# Mutations in a nanobody against the diacylglycerol kinase delta PH domain

Target, the PH domain of mouse diacylglycerol kinase delta: TILKEGMLTKQNNSFQRSKRRYFKLRGRTLYYAKTAKSIIFDEVDLTDASVAESSTKNVNNSFTVITPCRKLILCADNRKEMEDWIAALKTVQN

Starting nanobody, numbered sequentially along the chain: EVQLVESGGGLVQPGGSLRLSCAASGFTLSTYYDAWFRQAPGKEREGVSGISTRLRETYYADSVKGRFTISSDNAKNTVYLQMNSLRPEDTAVYYCARKPYYYYGLDDETDLPYWGKGTLVTVSS

The two are predicted to dock like this:
């Protein structure tokens, strides 16, 4: 069962290019790919993950997902979507 | 040496069926994502179907849903694409591709680390 899905803007730690990616949360795994119709997804294991709103300068509605292996900085289209994503991600942390 | 080898392509009439195979060898991990892509003349390579054995999930492009079925045989380290109700628009070179489950940072769906050489499928009267 998919807990939440939708487009987010993803920034790698390099800061070179932000990219739109389709995200899907199912179980304890966060998946993402170029579009909702992609046939291959990257996955992020959320075991031991932390999720928090980011204070990134010049970027609104940003939140950060940190796992032992990955750090994702993600931007939603508006504050409600950001809050909904954070809530959903925190649900699987418990 | 790692290798992916496609087979099963050929000439078939519209409405017919073909089954493609992708035999993998030399890979040392137990878990991969496997996918089929295709490229028609003058077109960009596009995704057709994918399978994740870790997630127990299959994926299909809208254009092939209901007609194509991806499957795998772990004992043979082989991935299959069953193509039914073929149309002239399905004519293309079909490639299998593979990535380790931990591979991340894809900027392009076709930016995968391992590819086969391709097998030609022609659908024509």
């Amino acid at each position: 069962t998919i807990l939440k899905e939708g487009m987010l803007t993803k920034q790698n730690n390099s800061f070179q290019r932000s990219k739109r990616r389709y995200f899907k949360l199912r179980g304890r795994t966060l998946y993402y790919a170029k579009t909702a119709k992609s046939i291959i997804f990257d996955e992020v294991d959320l075991t031991d993950a932390s999720v928090a709103e980011s204070s990134t300068k010049n970027v609104n509605n940003s939140f950060t997902v940190i796992t032992p292996c990955r750090k994702l900085i993600l931007c939603a289209d508006n504050r409600k979507e950001m809050e909904d994503w954070i809530a959903a991600l925190k649900t699987v942390q418990n | 040496e790692v290798q992916l080898v496609e087979s099963g392509g050929g000439l078939v009439q519209p409405g017919g069926s073909l089954r493609l195979s992708c035999a993998a060898s030399g890979f040392t991990l137990s878990t991969y994502y496997d996918a089929w892509f295709r490229q028609a003349p003058g077109k960009e390579r596009e995704g057709v179907s994918g399978i994740s054995t870790r997630l127990r999930e299959t994926y299909y492009a809208d254009s092939v849903k209901g007609r194509f079925t991806i499957s795998s045989d772990n004992a043979k380290n082989t991935v299959y694409l069953q193509m039914n109700s073929l149309r002239p628009e399905d004519t293309a070179v079909y490639y299998c591709a593979r990535k380790p489950y931990y591979y991340y940072g894809l900027d392009d769906e076709t930016d995968l680390p391992y590819w086969g050489k391709g097998t030609l499928v022609t659908v024509s009267s």

All structures and effects on binding described here came from computation rather than measurement.

1. Y33K/L55R. In the starting binder, Y33 (CDR1) grazed target F41 and E43, and L55 (CDR2) lay against target Y31 and E43. In the prediction, the pair seemed to help binding, and it was carried forward. K33 rested on F41 and E43, while R55 formed a hydrogen bond to target T29 and a salt bridge to E43. Binder R54 lost its own bridge to E43, and binder K99 its contact with target I40. Added positive charge plausibly suited this acidic spot, although neither mutation was tested alone.

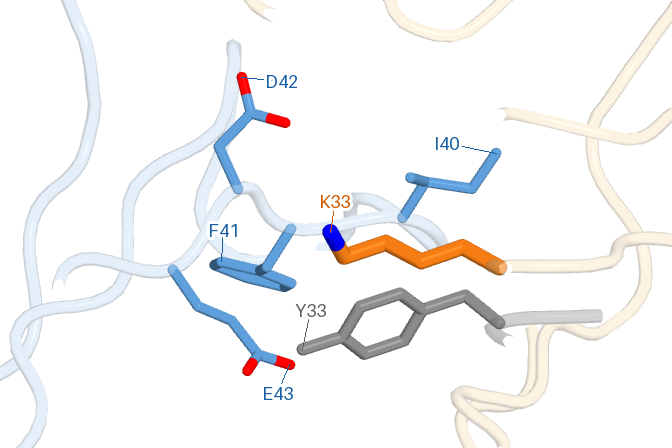
Y33K beside target I40, F41, D42 and E43, with the old side chain gray, the new one orange and target residues blue, as in all close-ups. Throughout, dashed lines are the polar contacts of just the one model drawn; the text follows the consensus of the predictions, so the two can differ.

2. G50K/S52V. These binder CDR2 residues lay just within reach of target I39 and E43, respectively. The mutations were predicted to weaken binding greatly and were dropped. No reliable binding arrangement emerged. Lysine may have been too large for the space at glycine 50, and valine offered no polar group to E43.

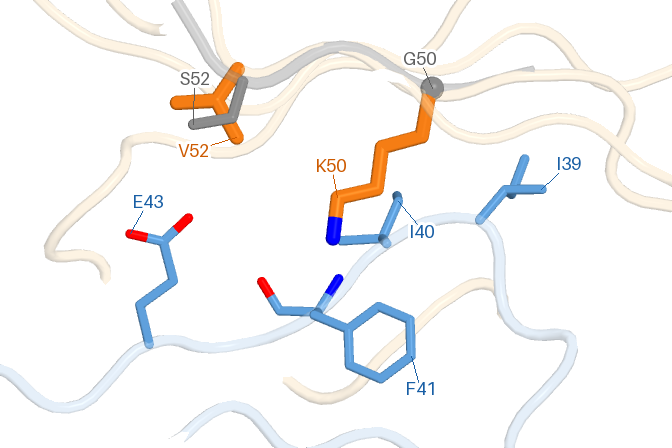
G50K/S52V laid onto the earlier design's pose, with target I39, I40, F41 and E43.

3. Y101L/G105S. In binder CDR3, Y101 lay against target E43 and hydrogen-bonded to it, whereas G105 had no lasting contact. Versus the best design so far, the mutant was predicted to bind far worse and was discarded. Its placement on the target was uncertain. Loss of the tyrosine hydroxyl or of glycine's flexibility could have contributed.

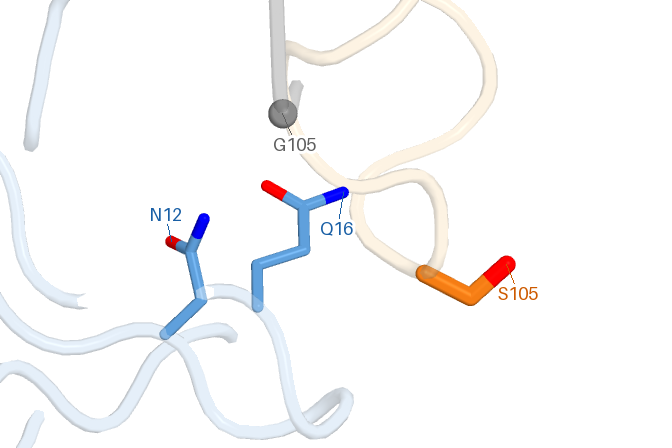
G105S laid onto the earlier design's pose, with target N12 and Q16.

4. G50I. Binder G50 only brushed target I39. This single mutation seemed to hurt computed binding and was not kept. The complex could not be modelled with confidence. Although isoleucine would match a hydrophobic neighbor chemically, there was probably too little room for its branched side chain.

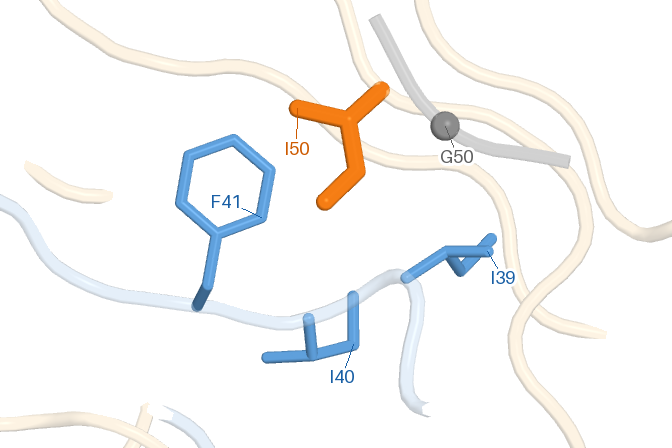
G50I with target I39, I40 and F41.

5. S52R/L106W. Binder S52 made marginal contact with target E43, and L106 (CDR3) had a backbone hydrogen bond to target R21. The pair sharply weakened predicted binding and was rejected. No dependable pose was found. Arginine could in principle pair with E43, but both replacements added bulk that may not have fitted.

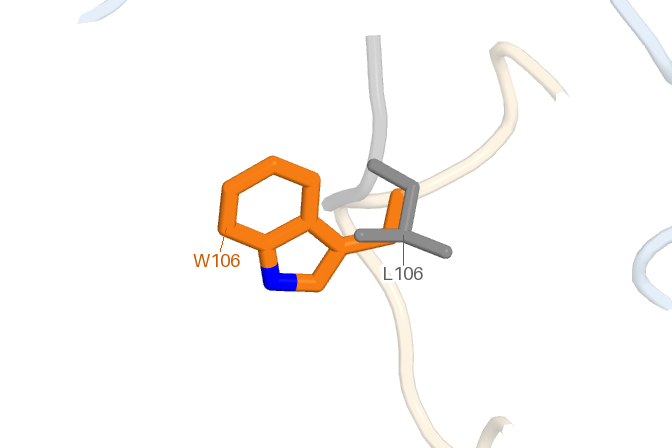
L106W, with no target residue close enough to be drawn.

6. R55L/Y104R. Binder R55 engaged target T29 and E43, and Y104 (CDR3) leaned on target R70. Relative to the best design so far, the mutant was expected to bind about equally well, and it was not adopted. The restored L55 lay against target Y31 and E43, while R104 touched R70 despite their like charges. Binder D107 lost its backbone bond to target R21, and binder E109 its contact with target S38. Unless the effects cancelled, R55 was dispensable with K33 present.

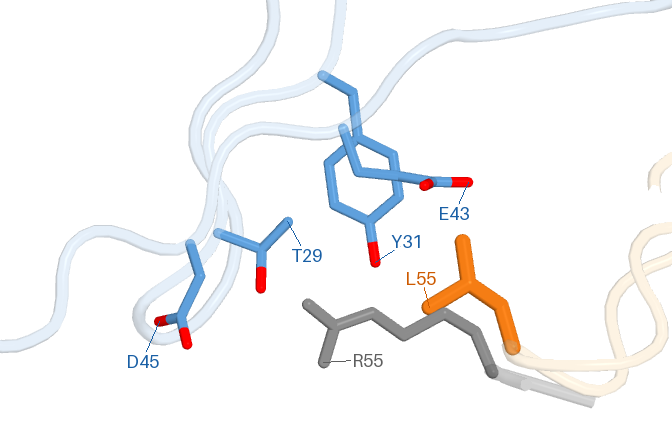
R55L with target T29, Y31, E43 and D45.

7. R55G/L112Q. Binder R55 bonded to target T29 and E43, and L112 (CDR3) rested on target I40. In the model, these mutations seemed to hurt binding badly, and they were dropped. The binder had no well-defined position. Glycine removed a contacting side chain, and glutamine put a polar amide at a hydrophobic contact; either could have been responsible.

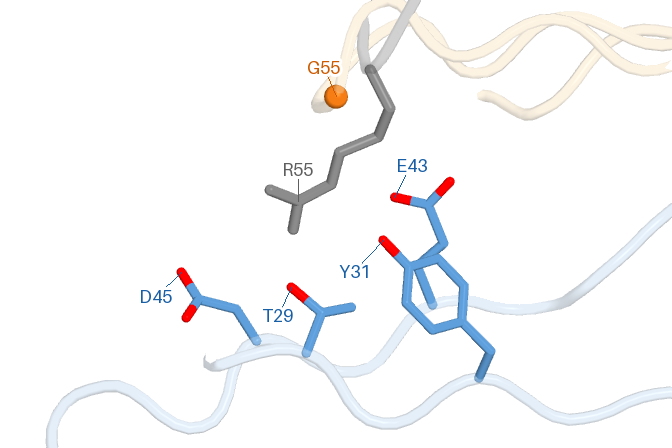
R55G with target T29, Y31, E43 and D45.

8. E57K/D108E. Binder E57 (CDR2) formed a salt bridge with target R26 and a hydrogen bond with target Y31, though it also lay near the like-charged E43. Binder D108 (CDR3) paired with target K34. The mutations were computed to weaken binding severely and were discarded. No trustworthy complex resulted. Charge reversal beside R26 seemed a likelier cause than lengthening the acid at 108, but the two were not separated.

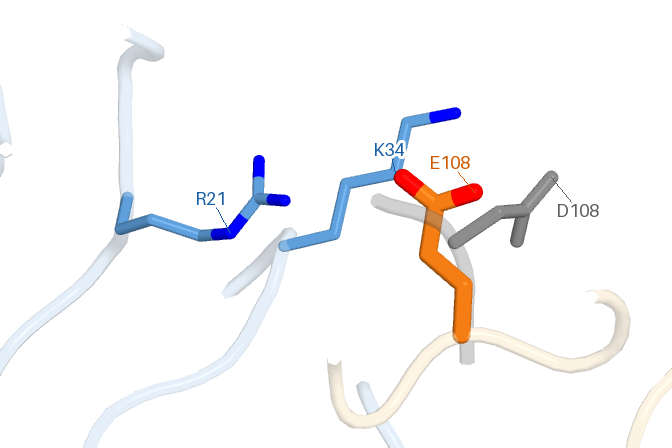
D108E laid onto the earlier design's pose, with target R21 and K34.

9. S52N. Binder S52 scarcely reached target E43. Against the best design so far, this mutant was predicted to bind better, and it was carried forward. N52 hydrogen-bonded to E43, while binder K33 gained a salt bridge to target D42 and no longer pressed against E43. The slightly longer amide probably supplied a donor at the right distance without much added bulk.

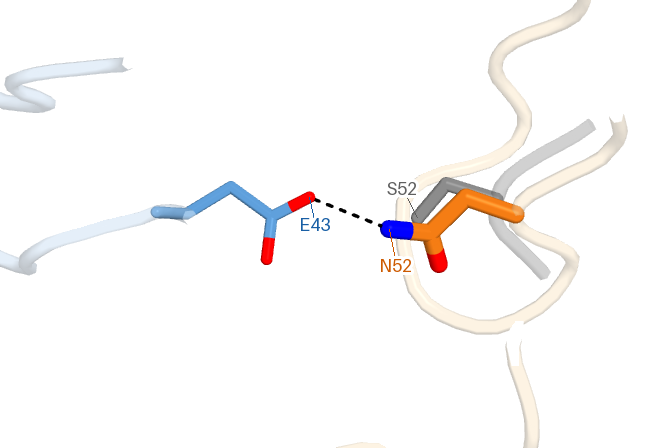
S52N with target E43.

10. K33Y/R55L. Binder K33 now bridged to target D42 and E43 and hydrogen-bonded to the F41 backbone, while R55 contacted target T29 and E43. Reverting both seemed to hurt predicted binding greatly, so K33 and R55 stayed. Y33 lay against target I40, F41 and E43, hydrogen-bonding to the last, and L55 touched Y31. Binder G105 and L106 gained backbone bonds to target D42, and L106 also to R21. These contacts apparently could not make up for the lost positive charge.

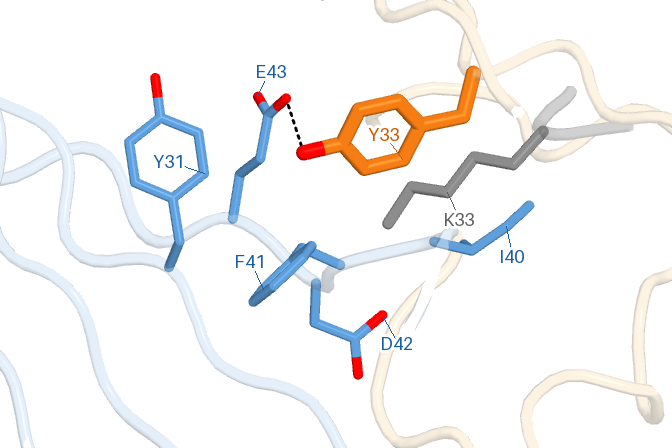
K33Y with target Y31, I40, F41, D42 and E43.

11. K33Y/Y104T. Binder K33 held the same target segment, F41 to E43, and Y104 rested on target R70. The pair weakened modelled binding and was not retained. Y33 again lay along target I40, F41 and E43 with a hydrogen bond to E43, while T104 only skimmed D42 and R70. Binder L106 gained a backbone bond to D42, and binder R55 lost its packing against E43. Since both mutants restoring Y33 fared worse, the lysine's salt bridges probably mattered.

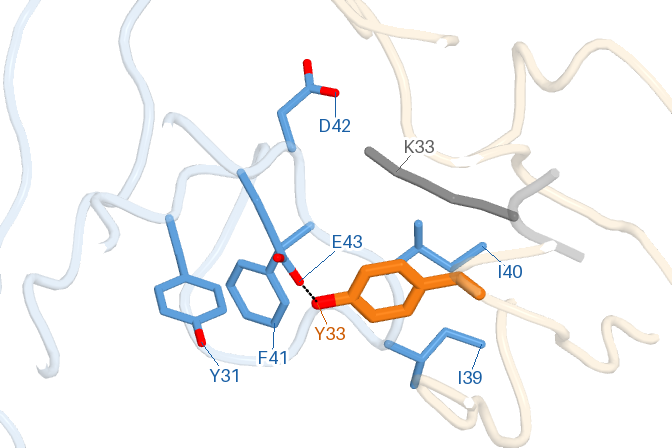
K33Y with target Y31, I39, I40, F41, D42 and E43.

12. R55N/D108W. Binder R55 contacted target T29 and E43, and D108 formed a salt bridge with target K34. Compared with the best design so far, the mutant was expected to bind far worse and was rejected. Its docking was unresolved. Asparagine may have been too short for the contacts at 55, while tryptophan replaced a complementary charge with a bulky ring.

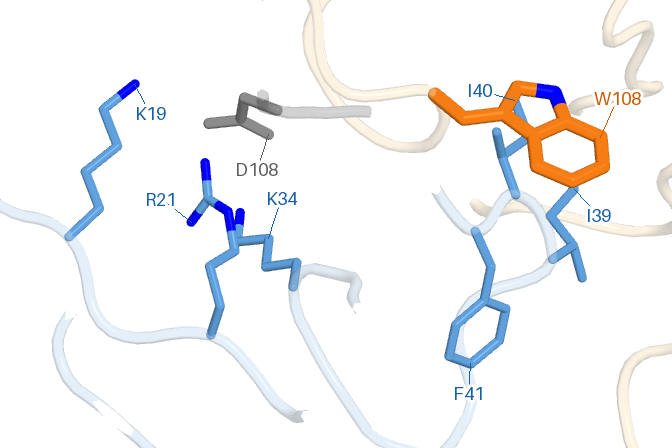
D108W laid onto the earlier design's pose, with target K19, R21, K34, I39, I40 and F41.

13. Y104T/L106N. Binder Y104 lay against target R70, and L106 had no persistent contact at this stage. The changes seemed not to matter for predicted binding and were left out. T104 kept the R70 contact, and N106 bonded to target R21 through the backbone. Neither original side chain appeared essential, which further implicated K33Y in mutant 11.

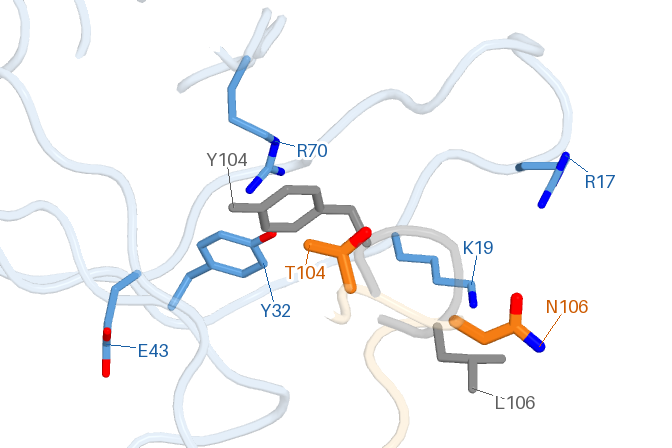
Y104T/L106N with target R17, K19, Y32, E43 and R70.

14. G50L/Y59Q. Binder G50 lightly touched target I39, and Y59 (CDR2) covered target I39 and F41. The pair greatly weakened computed binding and was dropped. No convincing pose was obtained. Leucine may have crowded position 50, as inferred for isoleucine, and glutamine would have covered the hydrophobic patch less well than an aromatic ring.

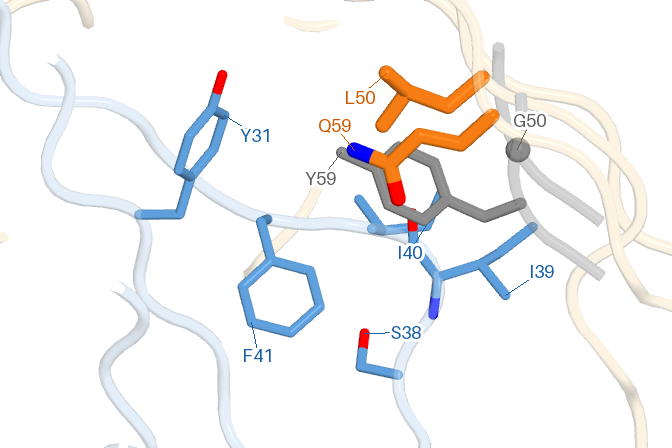
G50L/Y59Q with target Y31, S38, I39, I40 and F41.

15. D107W/E109L. In binder CDR3, D107 had a salt bridge to target K10, a hydrogen bond to N12 and a backbone bond to R21, while E109 hydrogen-bonded to target S38. Versus the best design so far, the mutant was predicted to bind worse and was discarded. W107 merely grazed target N12 and R70, and L109 made a backbone bond to target D42. Hydrophobic side chains were probably poor substitutes for acids on this polar, largely basic surface.

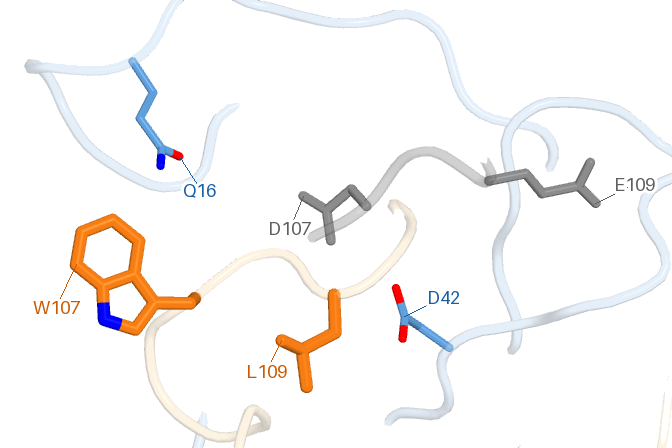
D107W/E109L with target Q16 and D42, the old binder laid onto the new pose.

16. Y101H. By now, binder Y101 made only glancing contact with target E43. The mutation seemed to make little difference to modelled binding and was not adopted. H101 was just as peripheral, suggesting that this position contributed little directly once N52 was in place.

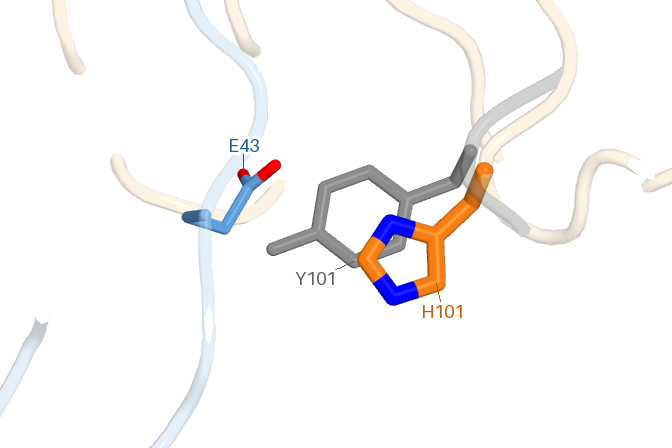
Y101H with target E43.

17. Y101P/Y104R. Binder Y101 brushed target E43, and Y104 rested on target R70. Together the mutations improved predicted binding and were carried forward. Neither new residue touched the target consistently, so contacts did not explain the gain. Proline may have stiffened CDR3 in a favorable shape, but neither mutation was tested alone.

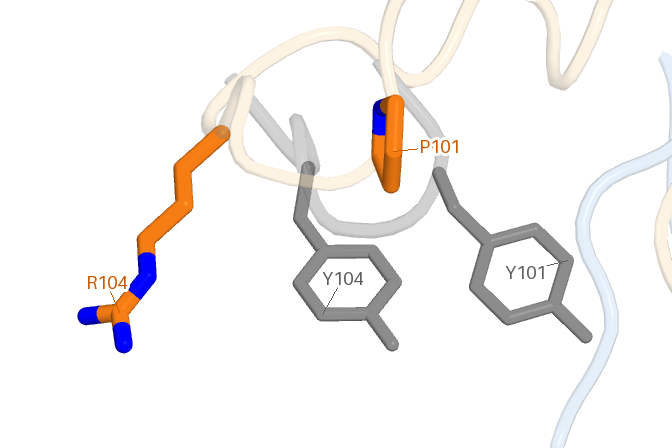
Y101P/Y104R with the old binder laid onto the new pose and no target residue close enough to be drawn.

18. G50Q/L112R. Binder G50 sat at the edge of target I39, and L112 lay on target I40. Relative to the best design so far, the mutant was computed to bind far worse and was rejected. Its binding mode remained uncertain. Both changes echoed earlier losses, enlarging position 50 and placing a polar group against I40.

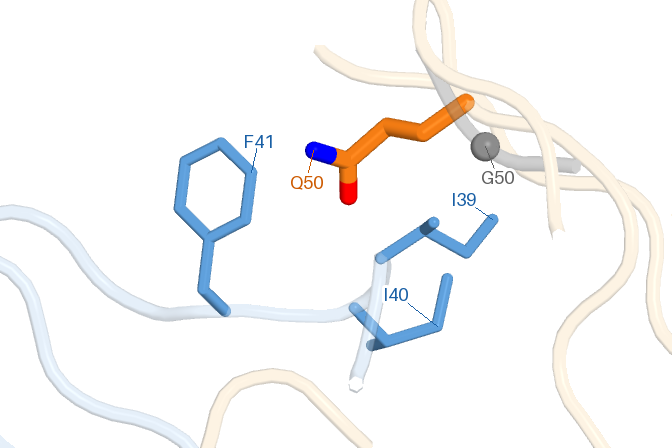
G50Q with target I39, I40 and F41.

19. E57L/D108W. Binder E57 bonded to target R26 and Y31, whereas D108 now only skimmed target R21 and K34. In the prediction, the pair seemed to hurt binding severely, and it was dropped. L57 still touched Y31 but made neither polar bond, and W108 grazed target D42. Binder K33 lost its bonds to D42 and the F41 backbone. New binder contacts, from R55 to target E43, Y102 to R70 and D107 to Y32, apparently did not compensate. Losing the R26 salt bridge was a plausible cause, though every mutant carrying W108 also fared badly.

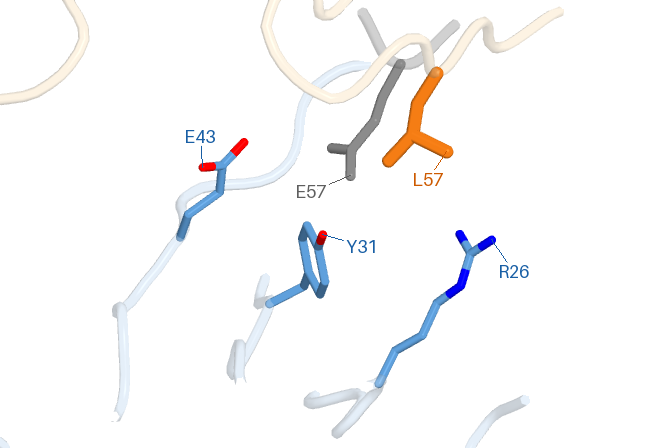
E57L with target R26, Y31 and E43.

The best design overall was mutant 17, which carried Y33K/S52N/L55R/Y101P/Y104R. It had a confidently modelled interface and was predicted to bind far better than the starting nanobody.

Final sequence: EVQLVESGGGLVQPGGSLRLSCAASGFTLSTYKDAWFRQAPGKEREGVSGINTRRRETYYADSVKGRFTISSDNAKNTVYLQMNSLRPEDTAVYYCARKPPYYRGLDDETDLPYWGKGTLVTVSS

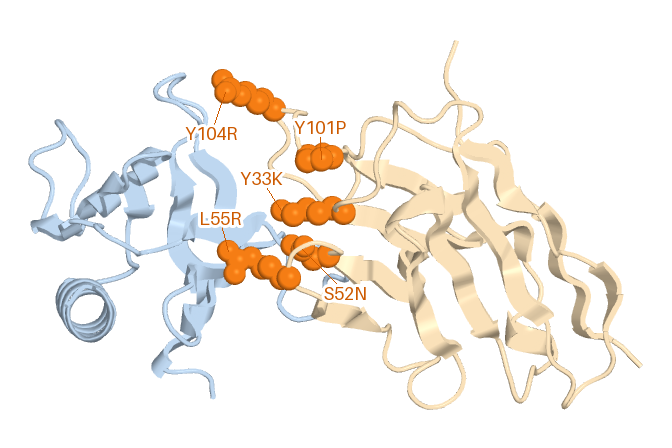
The whole final complex, with the target pale blue, the binder pale orange and side chains that differ from the start shown as orange spheres.

The predictions favored a binder that matched both halves of the target's I39–E43 segment. Acidic D42 and E43 were best met by positive charges and hydrogen-bond donors: lysine at binder position 33 and asparagine at 52, supported by K99 and the more replaceable R55. Hydrophobic I39, I40 and F41 were covered by the nonpolar or aromatic binder residues A35, F37, Y59 and L112. Around this core, binder acids faced target bases, with E57 at R26 and D62 at K37. Binder positions 101, 104 and 106 tolerated some substitutions, and P101 with R104 was favored as a pair.

The predictions argued against replacing binder G50 with larger residues or returning position 33 to tyrosine. On the evidence of double mutants alone, they also disfavored valine or arginine at 52, polar replacements at 59 or 112, loss of the acid at 57, and bulky hydrophobic residues in place of the CDR3 acids at 107–109.